A leucine in a loop of the target, a TF-B3 domain-containing protein from Orchidaceae, is the landmark of this site: several loops of the starting nanobody converge on it. We follow that nanobody through a series of mutations, comparing each variant with the working design, the best one so far. Nothing here is measured at the bench; the structures and every effect on binding are a model's predictions.

Target: MAKASTKRRNRVSTFFKVMLPGFFNELALPPKFTRNLKGKAYTMATIRDPLGRIWNVEIGGRGETLYFGGEGWMNFVKSLDIGLGFFLLFIHKGKSNFHVKVFDLTACEKEYADEEWYGS

Starting nanobody, numbered sequentially: QVQLVESGGGLVQAGGSLRLSCAASGFIENPAMVWWYRQAPGKEREWVAAINLVIGMTWYADSVKGRFTISRDNAKNTVYLQMNSLKPEDTAVYYCNVLSLLSSGPRKEYWGQGTQVTVSA

Modelled complex:
Amino acid sequence: MAKASTKRRNRVSTFFKVMLPGFFNELALPPKFTRNLKGKAYTMATIRDPLGRIWNVEIGGRGETLYFGGEGWMNFVKSLDIGLGFFLLFIHKGKSNFHVKVFDLTACEKEYADEEWYGS
Amino acid sequence: QVQLVESGGGLVQAGGSLRLSCAASGFIENPAMVWWYRQAPGKEREWVAAINLVIGMTWYADSVKGRFTISRDNAKNTVYLQMNSLKPEDTAVYYCNVLSLLSSGPRKEYWGQGTQVTVSA
Repeated sequence: MAKASTKRRNRVSTFFKVMLPGFFNELALPPKFTRNLKGKAYTMATIRDPLGRIWNVEIGGRGETLYFGGEGWMNFVKSLDIGLGFFLLFIHKGKSNFHVKVFDLTACEKEYADEEWYGS
Repeated sequence: QVQLVESGGGLVQAGGSLRLSCAASGFIENPAMVWWYRQAPGKEREWVAAINLVIGMTWYADSVKGRFTISRDNAKNTVYLQMNSLKPEDTAVYYCNVLSLLSSGPRKEYWGQGTQVTVSA
């Protein structure tokens, strides 16, 4: 008997955002993506940065639009030296967990110092 | 010292059009992003449009989407803001801003002195 409950094996949802003025305080999530979160009472998200660190950020809402924000978001932005016009690629890992890639004004991935660097 | 020079402002009736230009007085190393901002009397400066010169992508504030178009000249020294269907609430001083990528040192930001746009009812 075939099992009707076979799950999708590959459910990754991604979006990218440009850092327009106001990005330091909050970042709107794309409406097409936020349908994945509608009906879920998430007030916090995790963002894993390119160095593997985890940042807890608030999820707020105005009308039907959801935003990343709060002090955790601002600290994440500051710590990663994210500037006006940068591009961020968010990879949704399920629930309210995300990985992020940071691209600078060249549209190339920004390099970050690694704690594992030794004499190279 | 390089400065940006805006031009093309003026007085226009509602529904009219203007084209603003932003040019540098000299060489700017690796210009990467150009912004148009505006500031109306008694208000904070707000962004209007942006273009990333590396990949050609453009962005607009909601208040001007479908009416304004940012573009660049093939010579790469001039960026334009085409403003159509102008409204009295578009009245402001318009500023251009360039962010450049330097091979060394901090990012460099250039501003113009602004050009007045006045839209009469």

The leucine is target L105. Binder A32 in CDR1 and L99 and L101 in CDR3 lie against it, and N52 in CDR2 hydrogen-bonds to its backbone. Nearby, binder W35, W47, M57 and W59 cover a hydrophobic surface made of target F16, V18, L20, P21, L84 and F87. Mutations always refer to the binder.

We begin with N52R and I55W in CDR2. N52 makes that backbone hydrogen bond, and I55 rests on target F87 and A107. Given these mutations, the variant is expected to fall far short of the working design in binding the target. The model cannot place it reliably, so there are no new contacts to read. Both side chains grow considerably and may crowd the interface, but we cannot assign the blame to either.

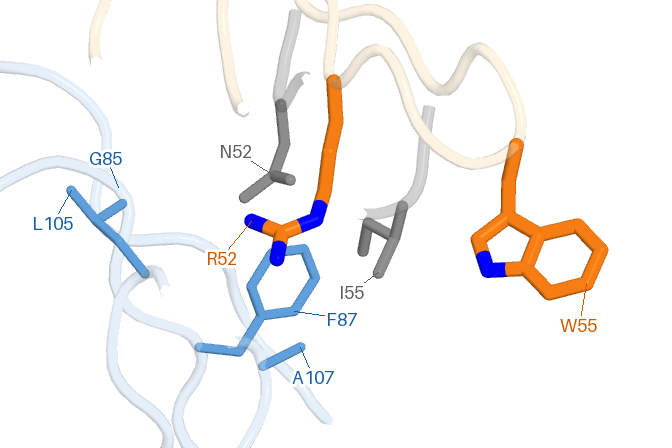
N52R and I55W near target F87, L105 and A107, with old side chains in gray, new ones in orange and target residues in blue. Each close-up shows one of several predicted models, with close polar atoms joined by dashes; the discussion ignores those that don't recur across predictions.

Next come L99I and L101I in CDR3. Both leucines touch target L105, and L101 also touches T106. Our model suggests that the pair does not appreciably affect recognition of the target, and the working design stays. The isoleucines reach the same residues. Moving the branch point preserves size and hydrophobicity, which seems to be enough here.

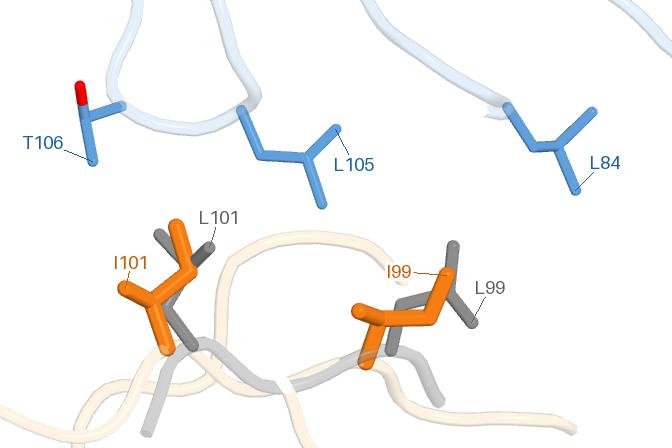
L99I and L101I beside target L84, L105 and T106.

Now take L99I alone, again replacing a leucine that sits against target L105. Honestly, the prediction for this mutant looks like a wash. I99 keeps L105 and adds target L84, while binder M33 picks up L105. An added contact, then, need not make a better design, and we leave the mutation behind.

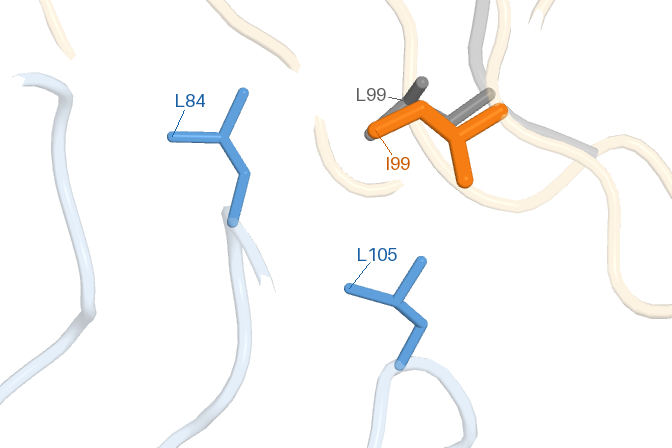
L99I with target L84 and L105.

The next step combines N52K with L99Q, changing the backbone hydrogen-bond partner of target L105 and one of its hydrophobic neighbors. By the model's estimate, the pair probably impairs binding. K52 lies against target F87 without the hydrogen bond, binder I55 loses F87, and Q99 only grazes L84 and L105. Binder W35 gains target G85, to no net benefit. The lost bond and a polar amide on a greasy patch are both plausible causes.

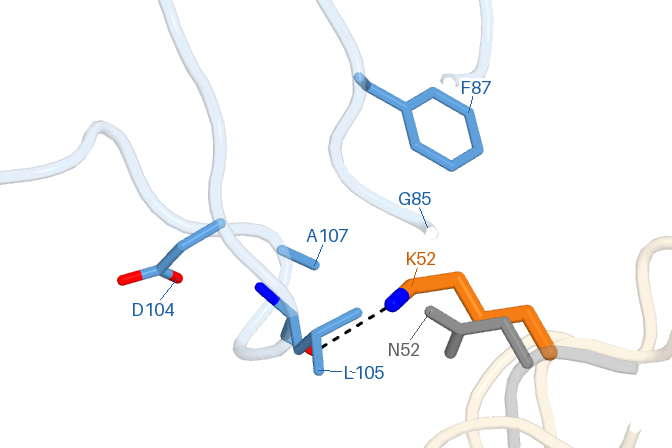
N52K among target G85, F87, L105 and A107.

Consider M33L and I55K. M33, in CDR1, covers target G85, and I55 meets target F87 and A107. Assuming the binder acquires both, the complex is predicted to be far less stable. No trustworthy arrangement of the two proteins emerges. A charge on a nonpolar surface could be costly, as could branching beside the glycine, but this step cannot separate them.

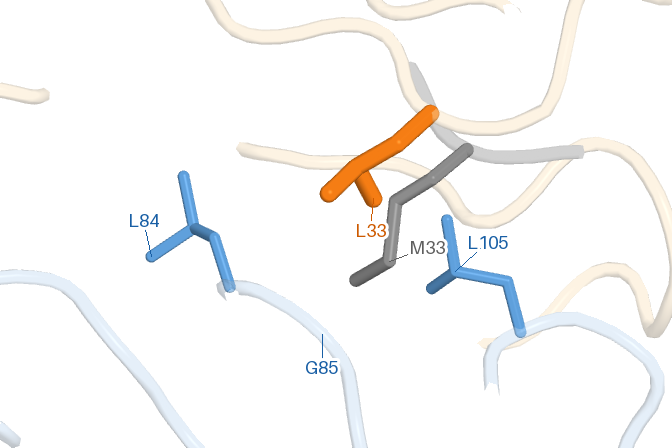
M33L near target L84, G85 and L105.

We turn to I55L and E109Q. I55 has its contacts with target F87 and A107, while E109 in CDR3 has no lasting contact with the target. Given these mutations, the variant is expected to roughly equal the working design in binding, and it is not kept. L55 holds both partners, Q109 stays uninvolved, and binder M33 and M57 gain target L105 and F87, respectively. Position 55 appears to accept another aliphatic side chain of the same size.

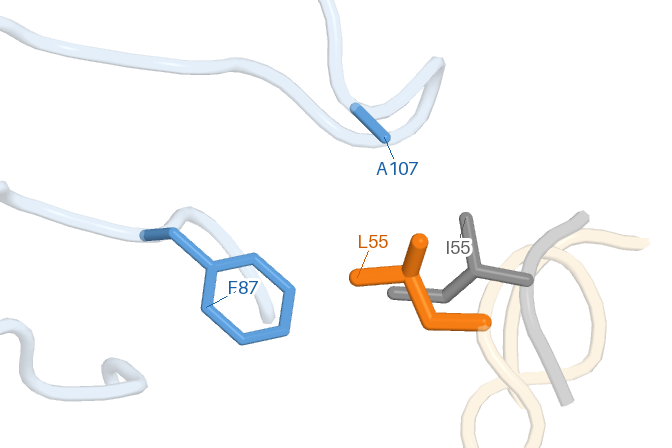
I55L against target F87 and A107.

In CDR1 we try A32V with M33L, where the alanine touches target L105 and the methionine touches G85. Our model suggests that the pair hinders recognition of the target. V32 still meets L105, but L33 only skims L84, G85 and L105. Glycine has no side chain, and flexible methionine may settle against it better than leucine can. That fits both M33L variants, although neither tests the mutation alone.

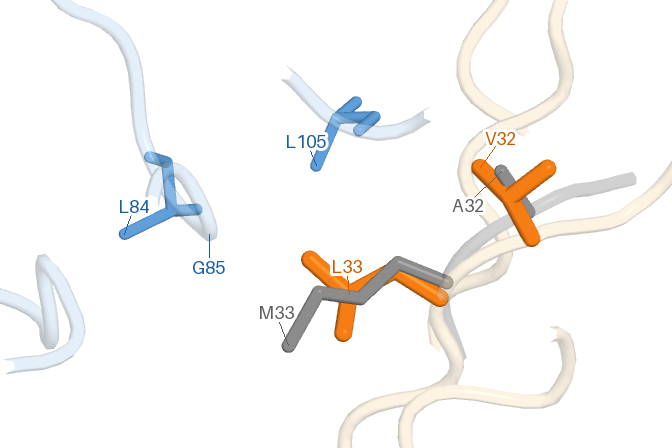
A32V and M33L facing target L84, G85 and L105.

The following step pairs M57D in CDR2 with R107Y in CDR3. M57 rests on target F16, and binder R107 brushes target G83, F86 and L105. Honestly, this mutant looks like a large step backward in predicted binding. The model finds no dependable way to seat it. Aspartate is a poor chemical match for a phenyl ring, and tyrosine removes a positive charge and some reach; either or both may matter.

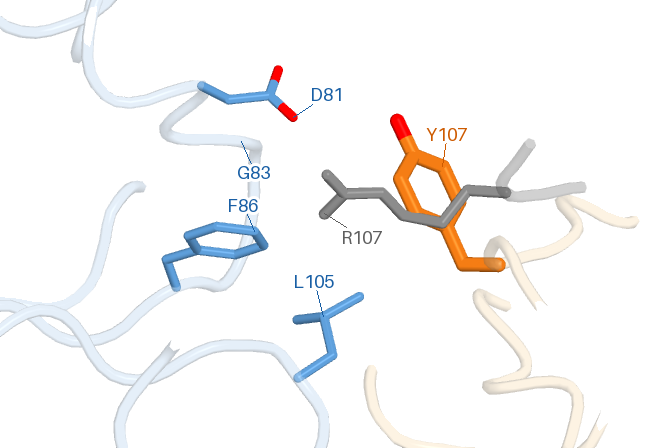
R107Y near target D81, G83, F86 and L105.

Now consider W35Y in CDR1 and V54G in CDR2. W35 spans target L20, P21 and L84, while V54 lies lightly on L105 and T106. Together they probably impair binding, according to the model. Y35 keeps P21 and L84, loses L20 and hydrogen-bonds to the backbone of G85. G54 makes no steady contact, while binder Y37 gains P21 and L99 gains L84. The hydroxyl's new bond may not repay the cost of taking it out of water, or the glycine may loosen its loop.

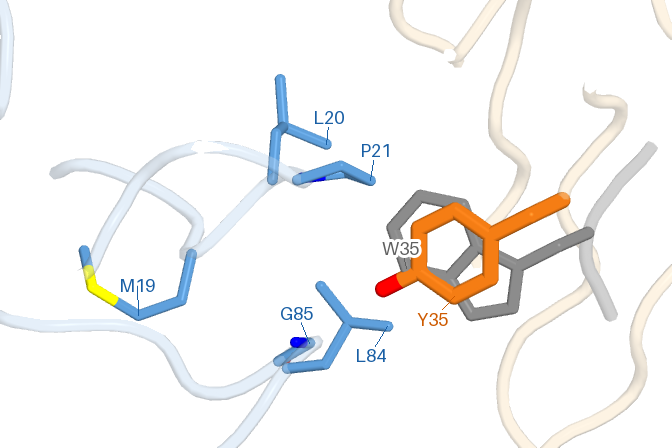
W35Y among target L20, P21, L84 and G85.

Back in CDR3, we make L101M and S104G. L101 contacts target L105 and T106, and binder S104 has no regular partner on the target. Assuming the binder acquires both, the complex is predicted to be more stable, and this becomes the working design. M101 keeps both contacts and extends to target D104, G104 stays clear of the target, and binder L99 gains L84. Methionine's reach may help, or glycine may let the loop settle differently.

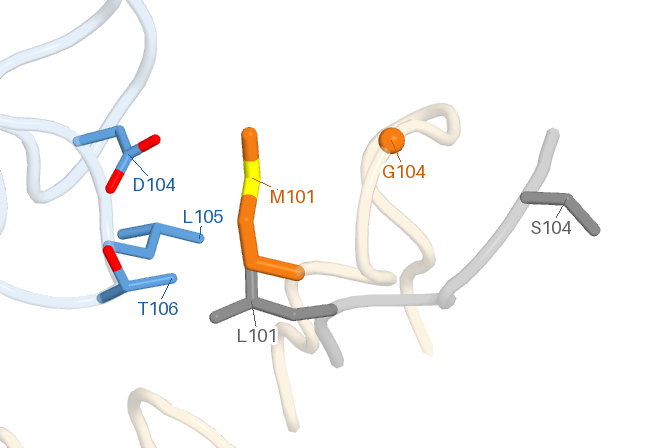
L101M and S104G near target D104, L105 and T106.

From this design we try M57L and R107H. M57 still touches target F16. Binder R107 now forms a salt bridge with target D81, hydrogen-bonds to its backbone and lies against F86. Given these mutations, the variant is expected to fall short of the working design in binding. L57 retains F16, but H107 gives up D81 and F86 and touches L105 instead. Histidine is shorter and mostly neutral, so the lost salt bridge is the likelier cause, though M57L may contribute.

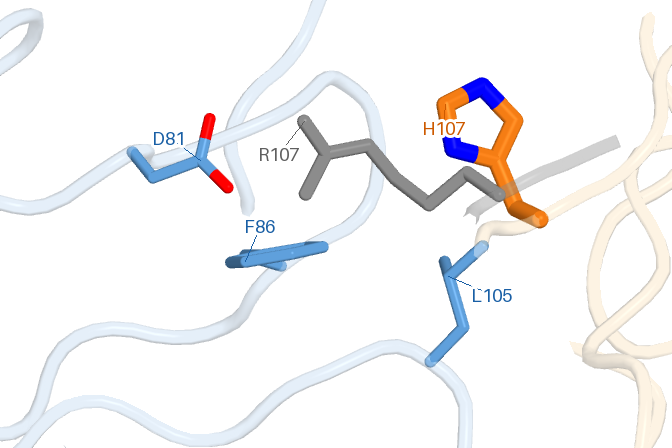
R107H with target D81, F86 and L105.

We then make I55L alone, in a design where I55 touches just target F87. Our model suggests that it leaves recognition of the target essentially unchanged, so isoleucine stays. L55 contacts F87 and A107, and binder M57 gains F87. As before, the two isomers seem interchangeable here.

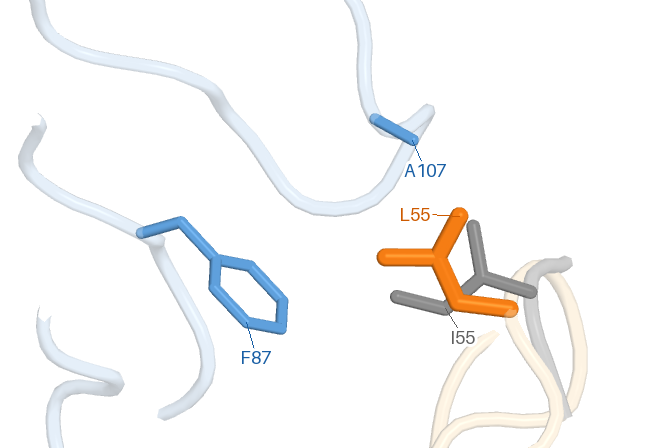
I55L beside target F87 and A107.

Next, W35Y is paired with N52H. W35 covers target L20, P21 and L84, and N52 by now only grazes F87 and L105. Honestly, the prediction for this mutant looks like a step backward. Y35 touches P21 and L84 and hydrogen-bonds to the backbones of target M19 and G85, while H52 leans on F87. Tyrosine's hydrogen bonds again come without a net gain, perhaps because a polar group suits this hydrophobic spot poorly, though the histidine could be responsible.

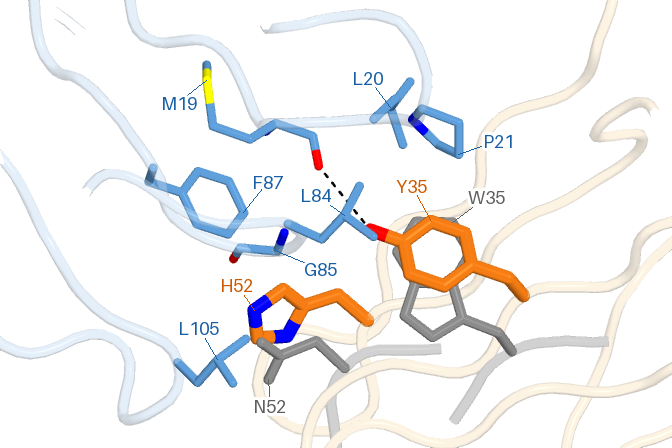
W35Y and N52H among target M19, P21, L84, G85 and F87.

Now take W35L, replacing the same tryptophan over target L20, P21 and L84. The model indicates that it probably improves binding, and we carry it forward. L35 keeps P21 and L84 and lets go of L20. Because the mutation stands alone, it earns the credit, yet the contacts do not explain the gain. A compact, wholly nonpolar side chain may fit more easily than either aromatic ring.

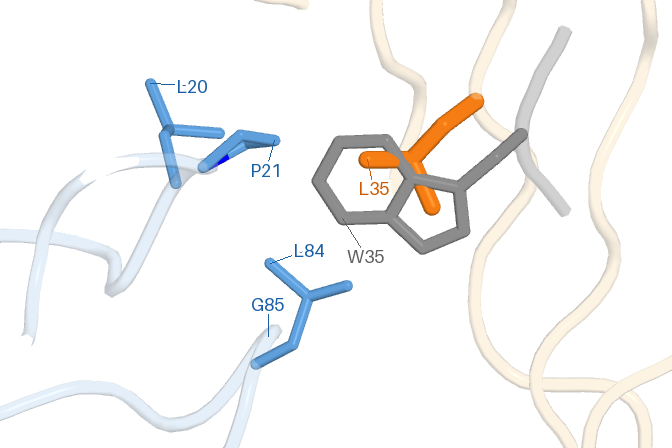
W35L with target L20, P21 and L84.

In CDR3 we make M101Y and K108R. M101 touches target D104, L105 and T106, while K108 has no persistent contact. Assuming the binder acquires both, the complex is expected to be more stable, and both are kept. Y101 lies on L105 and T106 without D104, and R108 remains unengaged. The ring may offer a broader surface to those residues, but an indirect effect of the arginine cannot be excluded.

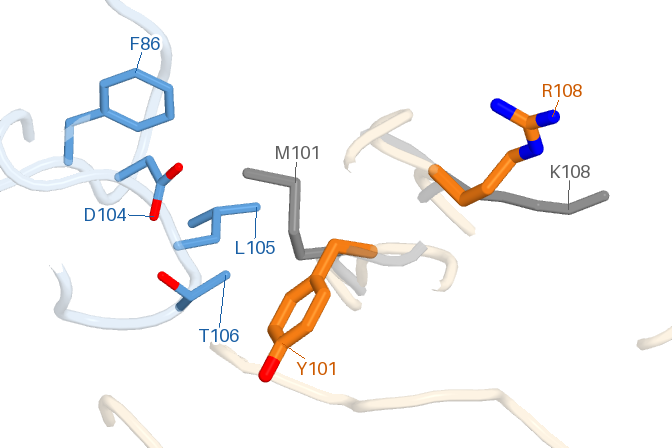
M101Y and K108R near target F86, D104, L105 and T106.

This variant is the best overall. It differs from the start by W35L, L101Y, S104G and K108R, and it is predicted to bind far better, with a confidently modelled interface.

Final nanobody: QVQLVESGGGLVQAGGSLRLSCAASGFIENPAMVLWYRQAPGKEREWVAAINLVIGMTWYADSVKGRFTISRDNAKNTVYLQMNSLKPEDTAVYYCNVLSYLSGGPRREYWGQGTQVTVSA

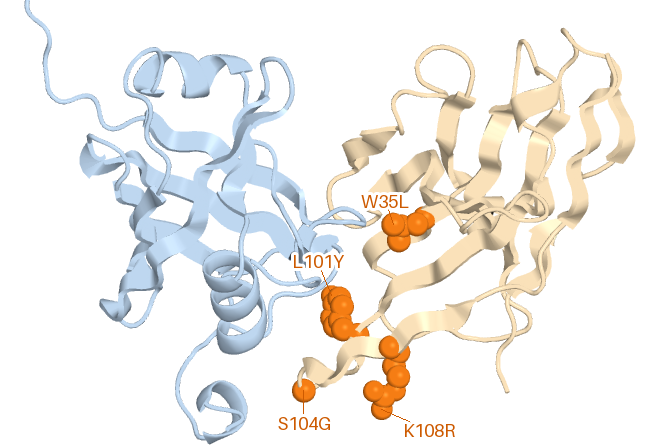
The final complex, with the target in pale blue, the binder in pale orange and the side chains that differ from the start as orange spheres.

What does this target want? The predictions favor a mostly hydrophobic face. Around target L105, that means small binder A32, leucine or isoleucine at 99, and a large side chain at 101, where tyrosine appears in the best design. They favor leucine over tryptophan at 35, against target P21 and L84, and keeping methionine at 33 over G85. Position 55 takes isoleucine or leucine against F87. Binder M57 covers F16, while Y37, W47 and W59, never mutated, cover the rest of the patch at V18, L20 and P21. The charged anchor is binder R107, paired with target D81.

The predictions argue against charged or polar groups at 55, 57 and 99, larger residues at 52, tryptophan at 55, leucine at 33, tyrosine at 35 and replacing R107. Each of these warnings comes from paired mutations, so treat it as a caution that awaits a test of the single change.